The target is a bacterial MaoC family dehydratase.

Target sequence: MALDFNSVELGTKLPDVVRKVNHDVIDRFAVGSFDYNPIHLDPEWKKKMNLPGGKSNIGHGQMTMSFMASVVTDWVCPAGGMVSKIDAKYIKPVLPGDVITSCGTVTEKHFHGAGKNFVVVEVFAQNQNGEKVAVGEVEAIIP

Starting binder sequence: MARQRLNEIQAIMLMGLFWEVFENWNDAKSPEERERALQKFREKLRLYFPGNDELVEYIMEYIRAEL

Backbone model:
């Protein structure tokens, strides 16, 4: 049964995404570089991100945002949808060894016609102690 | 080889996929499980970048070298 805009109801909870914050993965992110990496393509984006390749393995910004975005992309992309906007606020540091659960709930539906209908998903990420480490809002186009 | 710029949203989405494949690779217990993790990653890349198989294969070459 395919996801489509008409079938989505306000209050729908998306499947959770769980990530283990592993030093090895953080280190690989810190050293990676390629032409499609936004760090190399947008200097303002580099300034907005506290890159994890520094002296600290605390990855709070970009990494945590990607965890929350995955909740929505795993849900909409198989149906041909796409994330169109992500906003996040970071509350607590994410530390190596944390287990981060990211959650999303549909809070708005916006009808604009074929290819332009979108939903708003309120997202948050919490650590293994139930403490929120980030909150955010994701807009996603749904066919 | 096609060269393509990623916008900020695409970059965040791709970072999520990188995290997933690195985690699955690290958790894998056999070469077969590692290959399955890579194929799952490839299929998600196709969903995230529909119609852009050149970009997908470029990213696959990059990730195989990093793993």

All structures and effects described here come from comparing computer predictions, and none was measured.

## Step 1: positions 23 and 62

Glutamine goes in place of the binder's Glu23, in the first helix, and arginine in place of Tyr62, in the third. Predicted affinity goes up. Glu23 hydrogen-bonds to the backbone of the target's Lys20; glutamine, whose amide can both donate and accept, also bonds to the backbone of Val18 and rests against Arg19. Position 62 trades a hydrogen bond to the target's Ser33 backbone for a salt bridge with Asp35. Either gain could be responsible. Both replacements are kept, and this design becomes the reference, the best so far and the basis for further replacements.

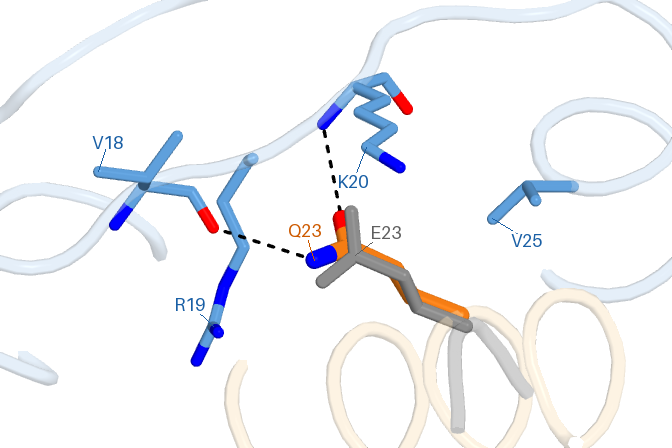
Glutamine (new, orange) in place of Glu23 (old, gray), with the target's Val18, Arg19 and Lys20 in blue. In every panel, a dashed line is a polar contact in that particular model; only those that persist from model to model count as bonds in the text.

## Step 2: positions 27 and 48

When asparagine in place of Asp27 and phenylalanine in place of Tyr48 are modeled, the complex is destabilized. The uncharged asparagine loses the first helix's salt bridge with the target's Lys20. In the second helix, phenylalanine lacks the hydroxyl that bonds to the target's Thr73, and it leaves Thr73 and Cys77 for Met82. Binder Arg62 also loses its salt bridge. These losses cannot be weighed separately, and the reference stands.

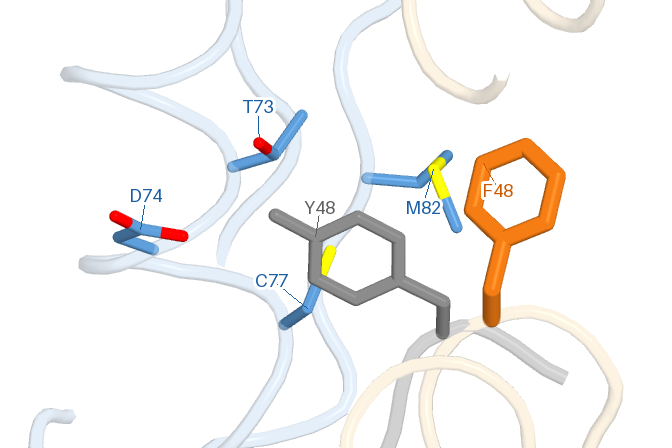
Phenylalanine in place of Tyr48, with the target's Thr73, Cys77 and Met82.

## Step 3: positions 15 and 19

With valine in place of Met15 and methionine in place of Trp19, computed affinity holds about steady. The binder shifts on the target. Valine gives up the target's Phe29 and Gln62 but finds Ile26, Val31 and Ser66, while methionine covers less than the broad indole yet still reaches Val25, Met63 and Phe67. This largely hydrophobic surface seems to accept more than one nonpolar arrangement. Neither replacement is kept.

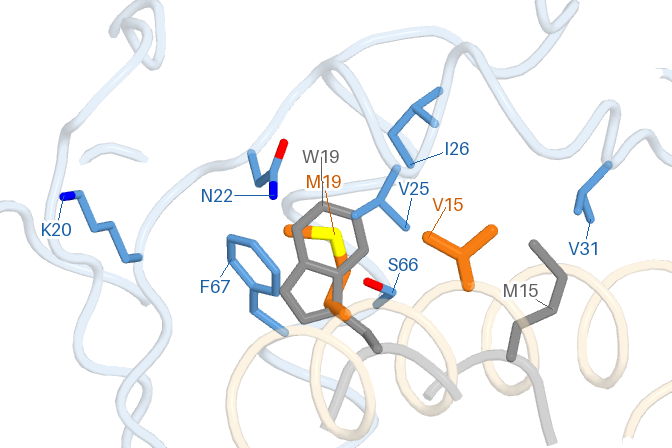
Methionine in place of Trp19 and valine in place of Met15, with the target's Val25, Ile26, Val31, Ser66 and Phe67.

## Step 4: positions 29 and 58

Serine goes in place of Lys29 and phenylalanine in place of Tyr58, and predicted affinity stays about the same. Position 29 lies in a binder loop and has no lasting contact with either side chain. In the third helix, phenylalanine lies against the target's Tyr36 as tyrosine does, suggesting that the hydroxyl adds little. The reference is unchanged.

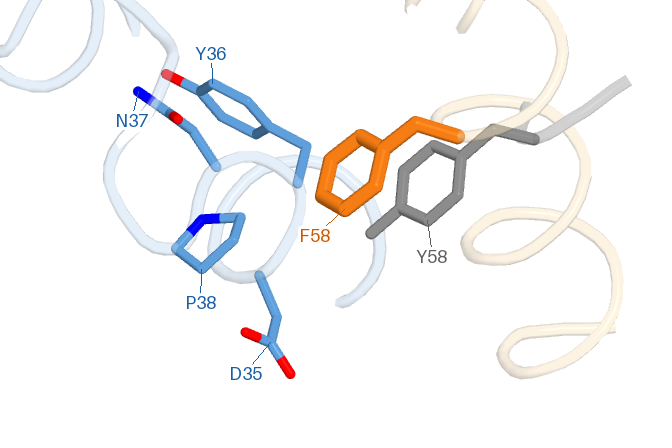
Phenylalanine in place of Tyr58, with the target's Asp35, Tyr36 and Pro38.

## Step 5: positions 12 and 27

Modeling leucine in place of Ile12 and threonine in place of Asp27 destabilizes the complex. Ile12, in the first helix, fits against the target's Gln62, Met65, Ser66 and Ile86. Leucine, equal in size but branched differently, misses Gln62. Threonine cannot form the salt bridge with the target's Lys20, and binder Arg62 again parts from its partner. The loss of Asp27, shared with step 2, is a plausible cause, though shape at position 12 may contribute. Both replacements are dropped.

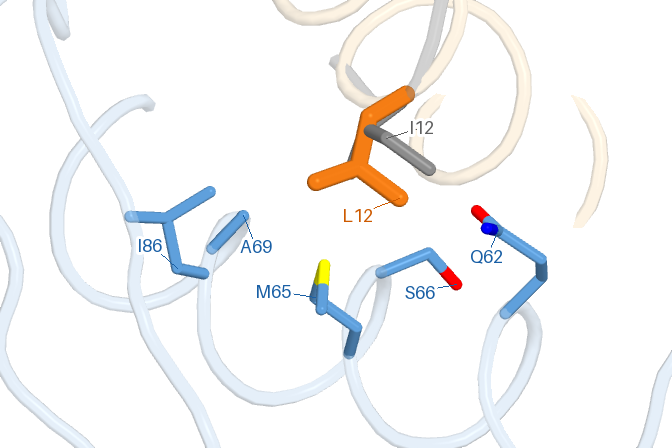
Leucine in place of Ile12, with the target's Gln62, Met65, Ser66 and Ile86.

## Step 6: positions 12 and 22

For the variant with phenylalanine in place of Ile12 and leucine in place of Phe22, expected affinity declines. The ring at position 12 loses contact with the target's Ser66. Further along the same helix, leucine keeps the target's Arg28 and Phe29 and exchanges Gly32 for Val25. The contact changes are small, but a flat ring may fit poorly where compact isoleucine sits. The reference stays.

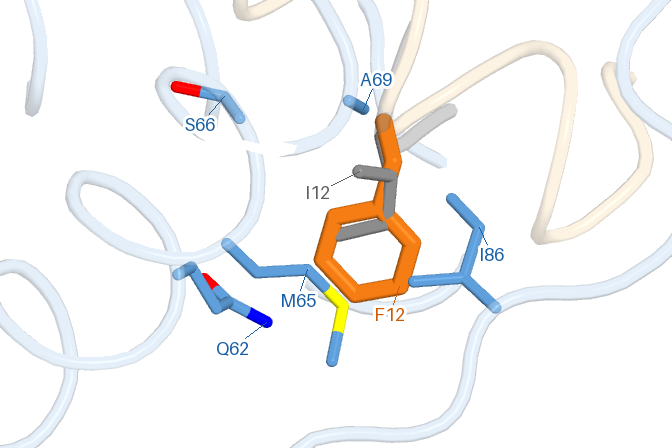
Phenylalanine in place of Ile12, with the target's Gln62, Met65, Ser66 and Ile86.

## Step 7: positions 9 and 20

With valine in place of Ile9 and lysine in place of Glu20, both in the first helix, predicted affinity goes down sharply. Ile9 lies along the target strand from Val83 to Ile86, and the shorter valine reaches only Val83 and Ser84. Lysine turns a salt bridge with the target's Arg19 into a meeting of positive charges, and binder Gln23 loses its hold on Val18 and Arg19. Repulsion probably compounds the thinner packing. Neither replacement is retained.

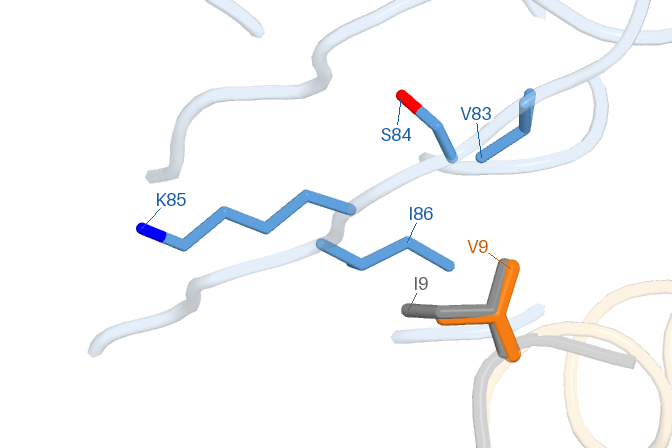
Valine in place of Ile9, with the target's Val83, Ser84, Lys85 and Ile86.

## Step 8: positions 22 and 66

When leucine in place of Phe22 is modeled with aspartate in place of Glu66, the complex is essentially unaffected. Leucine still covers the target's Arg28 and Phe29. Near the binder's C-terminus, Glu66 touches the target's Val31 and bonds through its backbone to Arg28, whereas aspartate only grazes the surface. Binder Asn26 gains a hydrogen bond to the target's Asp24, which may compensate. The tolerance of Leu22 here points toward Phe12 as the liability in step 6. The reference is unchanged.

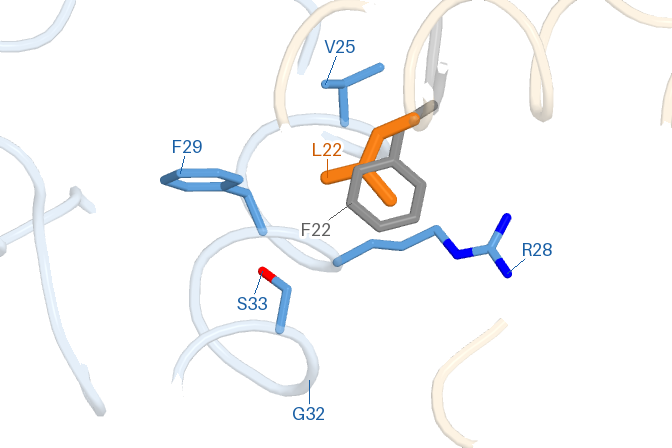
Leucine in place of Phe22, with the target's Arg28, Phe29 and Gly32.

## Step 9: positions 8 and 62

For glutamine in place of Glu8 and methionine in place of Arg62, computed affinity holds roughly steady. Position 8, early in the first helix, only brushes the target in either form. Methionine gives up the salt bridge with the target's Asp35 and settles against Tyr36 and Ile39, so nonpolar contact can apparently stand in for the charge pair. The reference keeps Glu8 and Arg62.

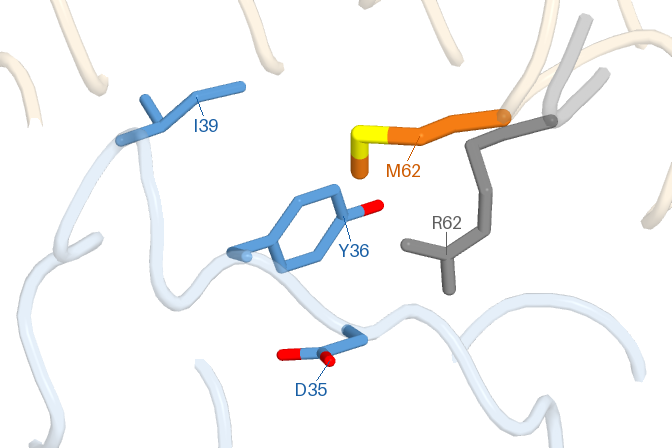
Methionine in place of Arg62, with the target's Asp35, Tyr36 and Ile39.

## Step 10: positions 20 and 48

Aspartate goes in place of Glu20 and alanine in place of Tyr48, and predicted affinity stays much the same. The shorter acid keeps the salt bridge with the target's Arg19 and no longer crowds the like-charged Asp74. Alanine loses the target's Thr73 and scarcely reaches Cys77. Either Tyr48 contributes little, or relief at position 20 offsets its removal. The pair is not adopted.

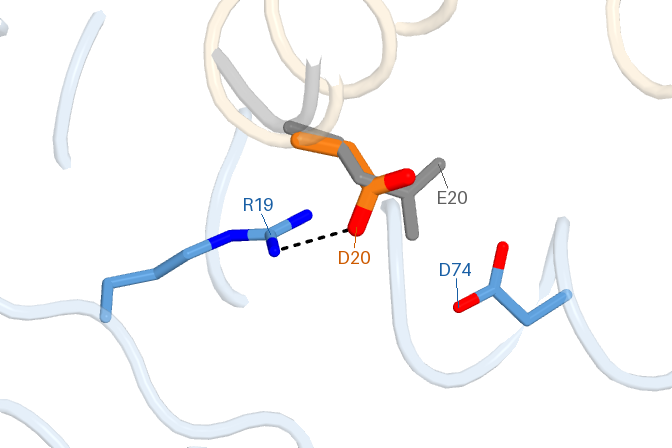
Aspartate in place of Glu20, with the target's Arg19 and Asp74.

## Step 11: positions 11 and 16

When isoleucine in place of Ala11 and tyrosine in place of Gly16 are modeled, the complex is strongly destabilized. Both add bulk to the first helix. Isoleucine meets the target's Trp45 instead of Pro38, and tyrosine bonds to Arg19 and presses on Ser66 and Ser70, which glycine hardly reaches. The binder shifts, however: its Ile12, Leu14 and Phe18 lose contacts, and its Lys44 comes near the target's positive Arg19. The small residues probably let the helix sit close. Both stay in the reference.

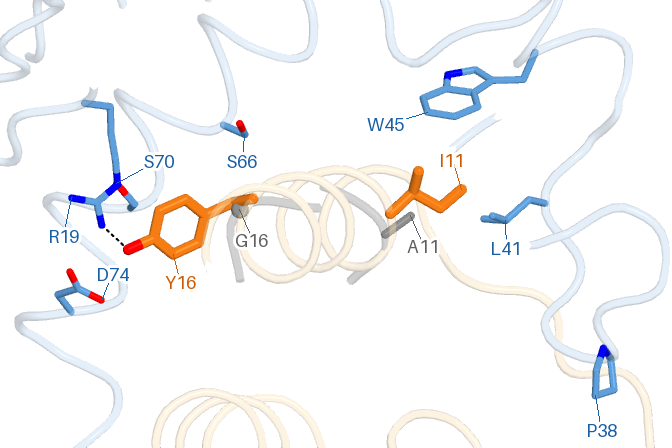
Tyrosine in place of Gly16 and isoleucine in place of Ala11, with the target's Arg19, Pro38, Trp45, Ser66 and Ser70.

## Step 12: positions 23 and 27

With valine in place of Gln23 and proline in place of Asp27, expected affinity declines steeply. No reliable bound arrangement emerges, so new contacts cannot be described. Valine's side chain cannot hydrogen-bond to the target's backbone at Val18 and Lys20, and proline cannot pair with the Lys20 charge and may distort the end of the helix. The variant is set aside.

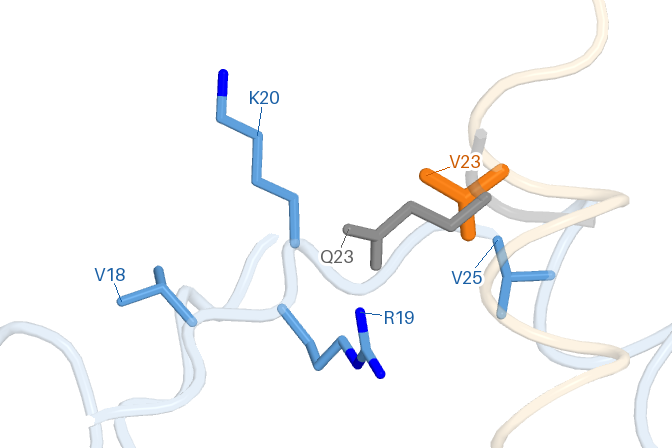
Valine in place of Gln23, with the target's Val18, Arg19 and Lys20.

## Step 13: positions 9 and 62

Arginine goes in place of Ile9 and lysine in place of Arg62, and predicted affinity goes down. Lysine preserves the salt bridge with the target's Asp35. Arginine adds a hydrogen bond to the target's Val83 backbone but, like valine in step 7, loses Lys85 and Ile86. Since position 62 tolerates even methionine, reduced coverage of that strand is the likelier cause. The reference stands.

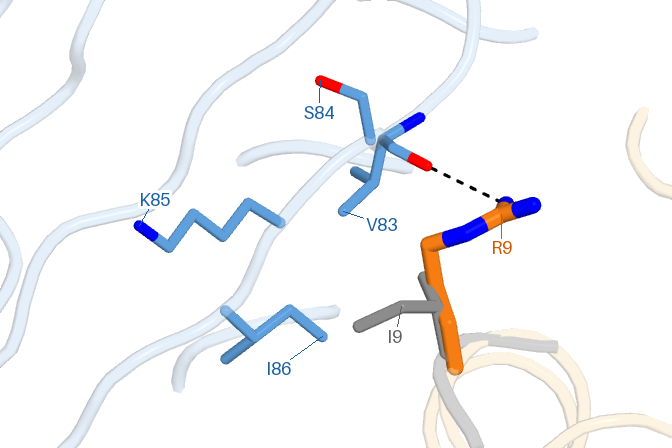
Arginine in place of Ile9, with the target's Val83, Ser84, Lys85 and Ile86.

## Step 14: positions 26 and 66

Modeling lysine in place of both Asn26 and Glu66 destabilizes the complex. Late in the first helix, Lys26 exchanges contact with the target's Val25 for a salt bridge with Asp24. Lys66 still touches the target's Val31 but loses the backbone bond to Arg28, a bond that step 8 shows can be spared. The contacts do not clearly explain the decline, though added positive charge near that arginine may be unwelcome. Neither lysine is kept.

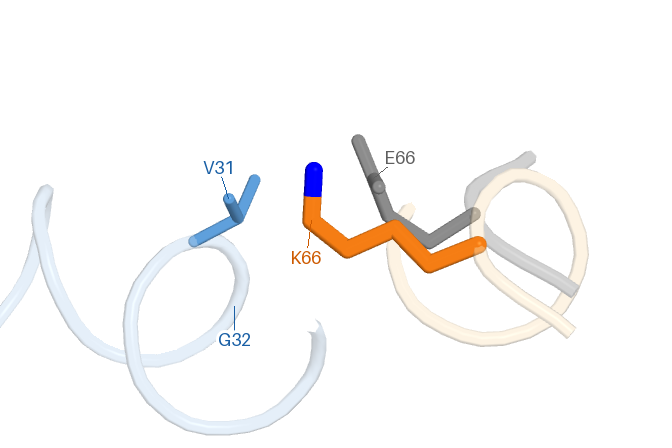
Lysine in place of Glu66, with the target's Val31 and Gly32.

## Step 15: positions 8 and 23

For tryptophan in place of Glu8 and aspartate in place of Gln23, computed affinity declines. Tryptophan reaches the target's Met65 and Ile86, but binder Ile9 loses Ile86, so the gain is partly an exchange. Aspartate, shorter than glutamine and unable to donate a hydrogen bond, forfeits both links to the target's backbone and merely skims Asn22. That loss is a plausible cause, and the reference remains.

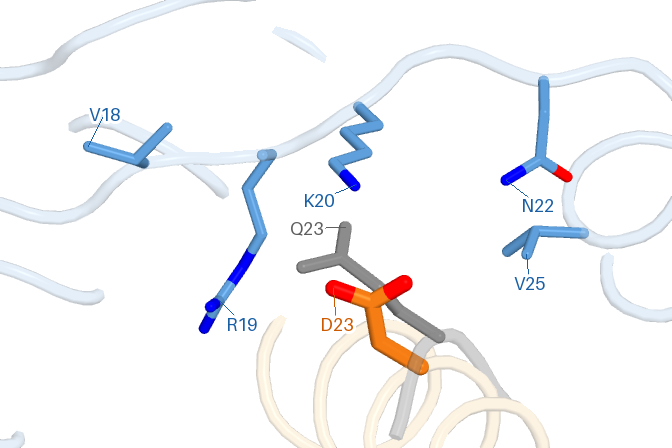
Aspartate in place of Gln23, with the target's Val18, Arg19, Lys20 and Asn22.

## Step 16: positions 2 and 55

With proline in place of Ala2 and glutamate in place of Leu55, predicted affinity stays about the same. Position 2, in the opening loop, makes no stable contact either way. Glutamate gives the third helix a hydrogen bond to the target's Tyr36, where leucine has no partner, while binder Tyr48 lets go of the target's Thr73. These changes may cancel or may both be minor. Neither replacement is carried forward.

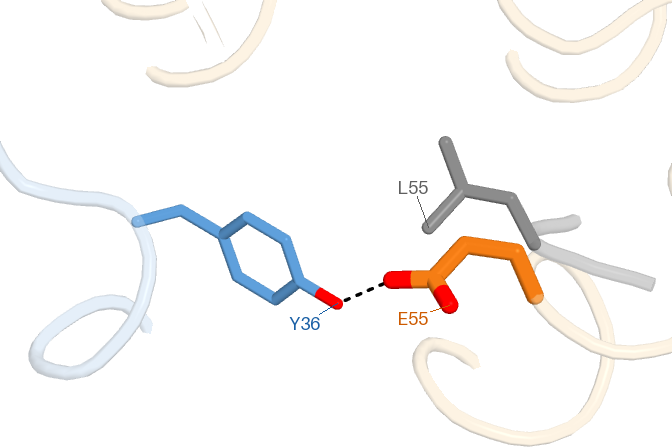
Glutamate in place of Leu55, with the target's Tyr36.

## Step 17: positions 47 and 48

When glutamate in place of Leu47 and phenylalanine in place of Tyr48 are modeled, the complex is destabilized. The original pair covers the target's Thr73, Cys77 and Pro78. Afterward only the Pro78 contact survives, and binder Arg62 loses its salt bridge. Because alanine at 48 is tolerated in step 10, the missing hydroxyl is an incomplete explanation; a charge against this nonpolar patch may also be costly. The reference is retained.

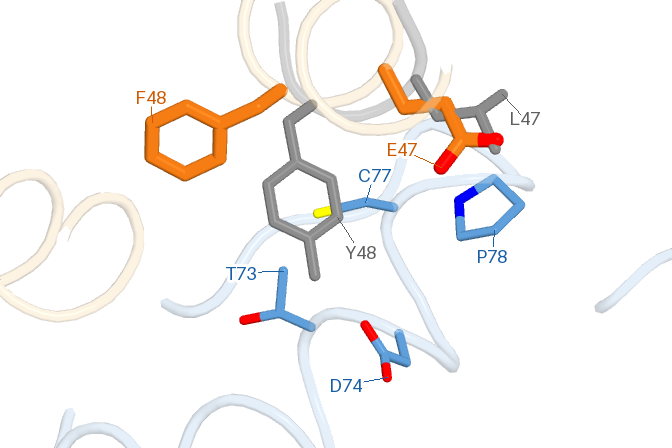
Glutamate in place of Leu47 and phenylalanine in place of Tyr48, with the target's Thr73, Cys77 and Pro78.

## Step 18: positions 19 and 66

For tyrosine in place of Trp19 and leucine in place of Glu66, expected affinity improves. Tyrosine gives up the target's Val21 and Ile26 but keeps Arg19, Val25, Phe29, Met63 and Phe67, and adds a hydrogen bond to the Lys20 backbone. Leucine loses the bond to the target's Arg28 but offers Val31 a nonpolar partner. Either better match could explain the gain, and both replacements enter the new reference.

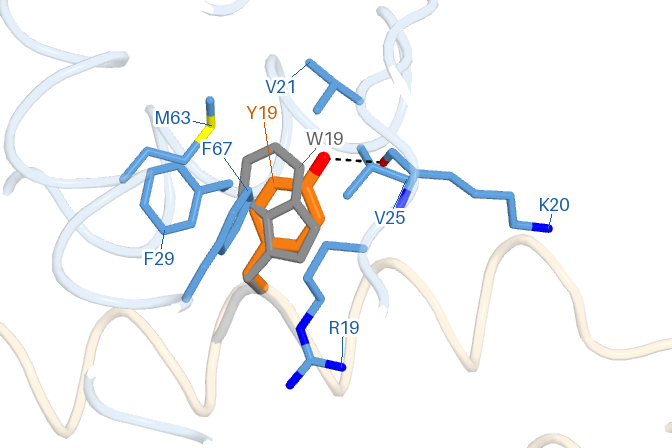
Tyrosine in place of Trp19, with the target's Arg19, Lys20, Val25, Phe29, Met63 and Phe67.

## Step 19: positions 2 and 13

Leucine goes in place of Ala2 and glutamine in place of Met13, and predicted affinity goes up. Position 2 still has no lasting contact. In the first helix, Met13 leans on the target's Thr73 and Met82; glutamine leaves Met82 but hydrogen-bonds to Thr73, and binder Tyr48 moves its own bond from Thr73 to Asp74. Binder Ile12 and Leu47 each lose some packing. The reorganized polar contacts are the likelier source of the gain, although Leu2 is not tested alone. Both replacements are kept.

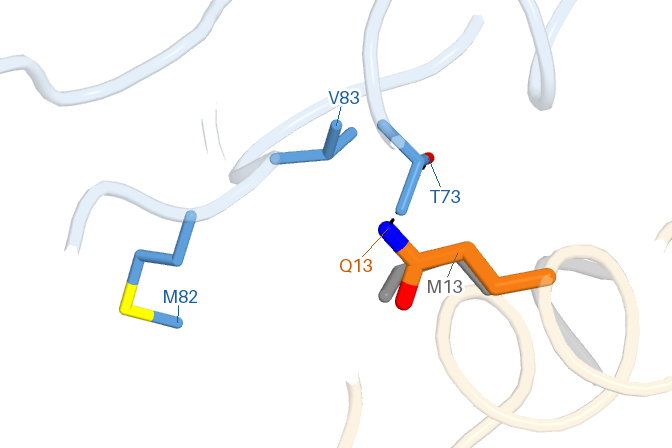
Glutamine in place of Met13, with the target's Thr73, Met82 and Val83.

## What the predictions favor

The best design is the product of step 19, carrying Leu2, Gln13, Tyr19, Gln23, Arg62 and Leu66. It is predicted to bind far better than the starting design, and its interface is modeled with confidence.

Final binder sequence: MLRQRLNEIQAIQLMGLFYEVFQNWNDAKSPEERERALQKFREKLRLYFPGNDELVEYIMERIRALL

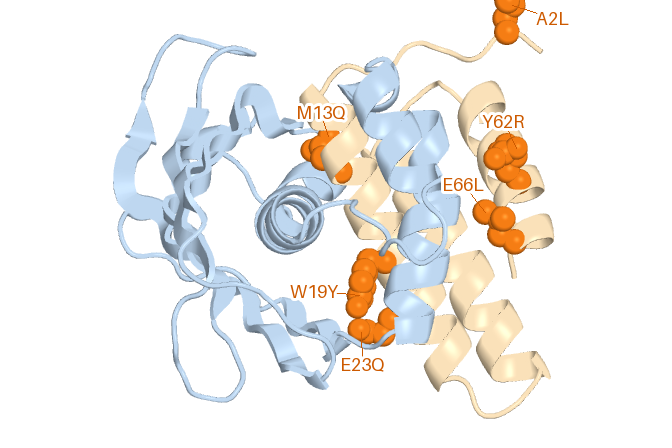
The final complex, with the target in pale blue, the binder in pale orange and the side chains that differ from the start as orange spheres.

Because replacements come in pairs, preferences at single positions are inferences. The binder's first helix carries most of the interface. The predictions favor isoleucine at 9 and 12, against the target's Val83 strand and Met65, and small residues at 11 and 16. Nonpolar side chains at 15, 18 and 22 cover the target from Arg28 to Tyr36. At 19, tyrosine combines hydrophobic packing with a backbone hydrogen bond.

Polar groups secure this core. The predictions favor glutamine at 13 for the target's Thr73, glutamine at 23 for the backbone of Val18 and Lys20, an acid at 20 for Arg19, and aspartate at 27 for Lys20. The other helices lend support, with leucine at 47 against the target's Pro78 and an aromatic ring at 58 against Tyr36. Position 62 accepts either arginine for the target's Asp35 or methionine for the nonpolar surface beside it.

The pairings to avoid, by these predictions, are those that add bulk at 11 and 16, face the target's Arg19 with a positive charge, or break the polar links at 23 and 27. Reshaping 9 or 12, lysines at 26 and 66, and glutamate at 47 with phenylalanine at 48 also accompany weaker predicted binding. A new contact seems to help only when the first helix keeps its close fit.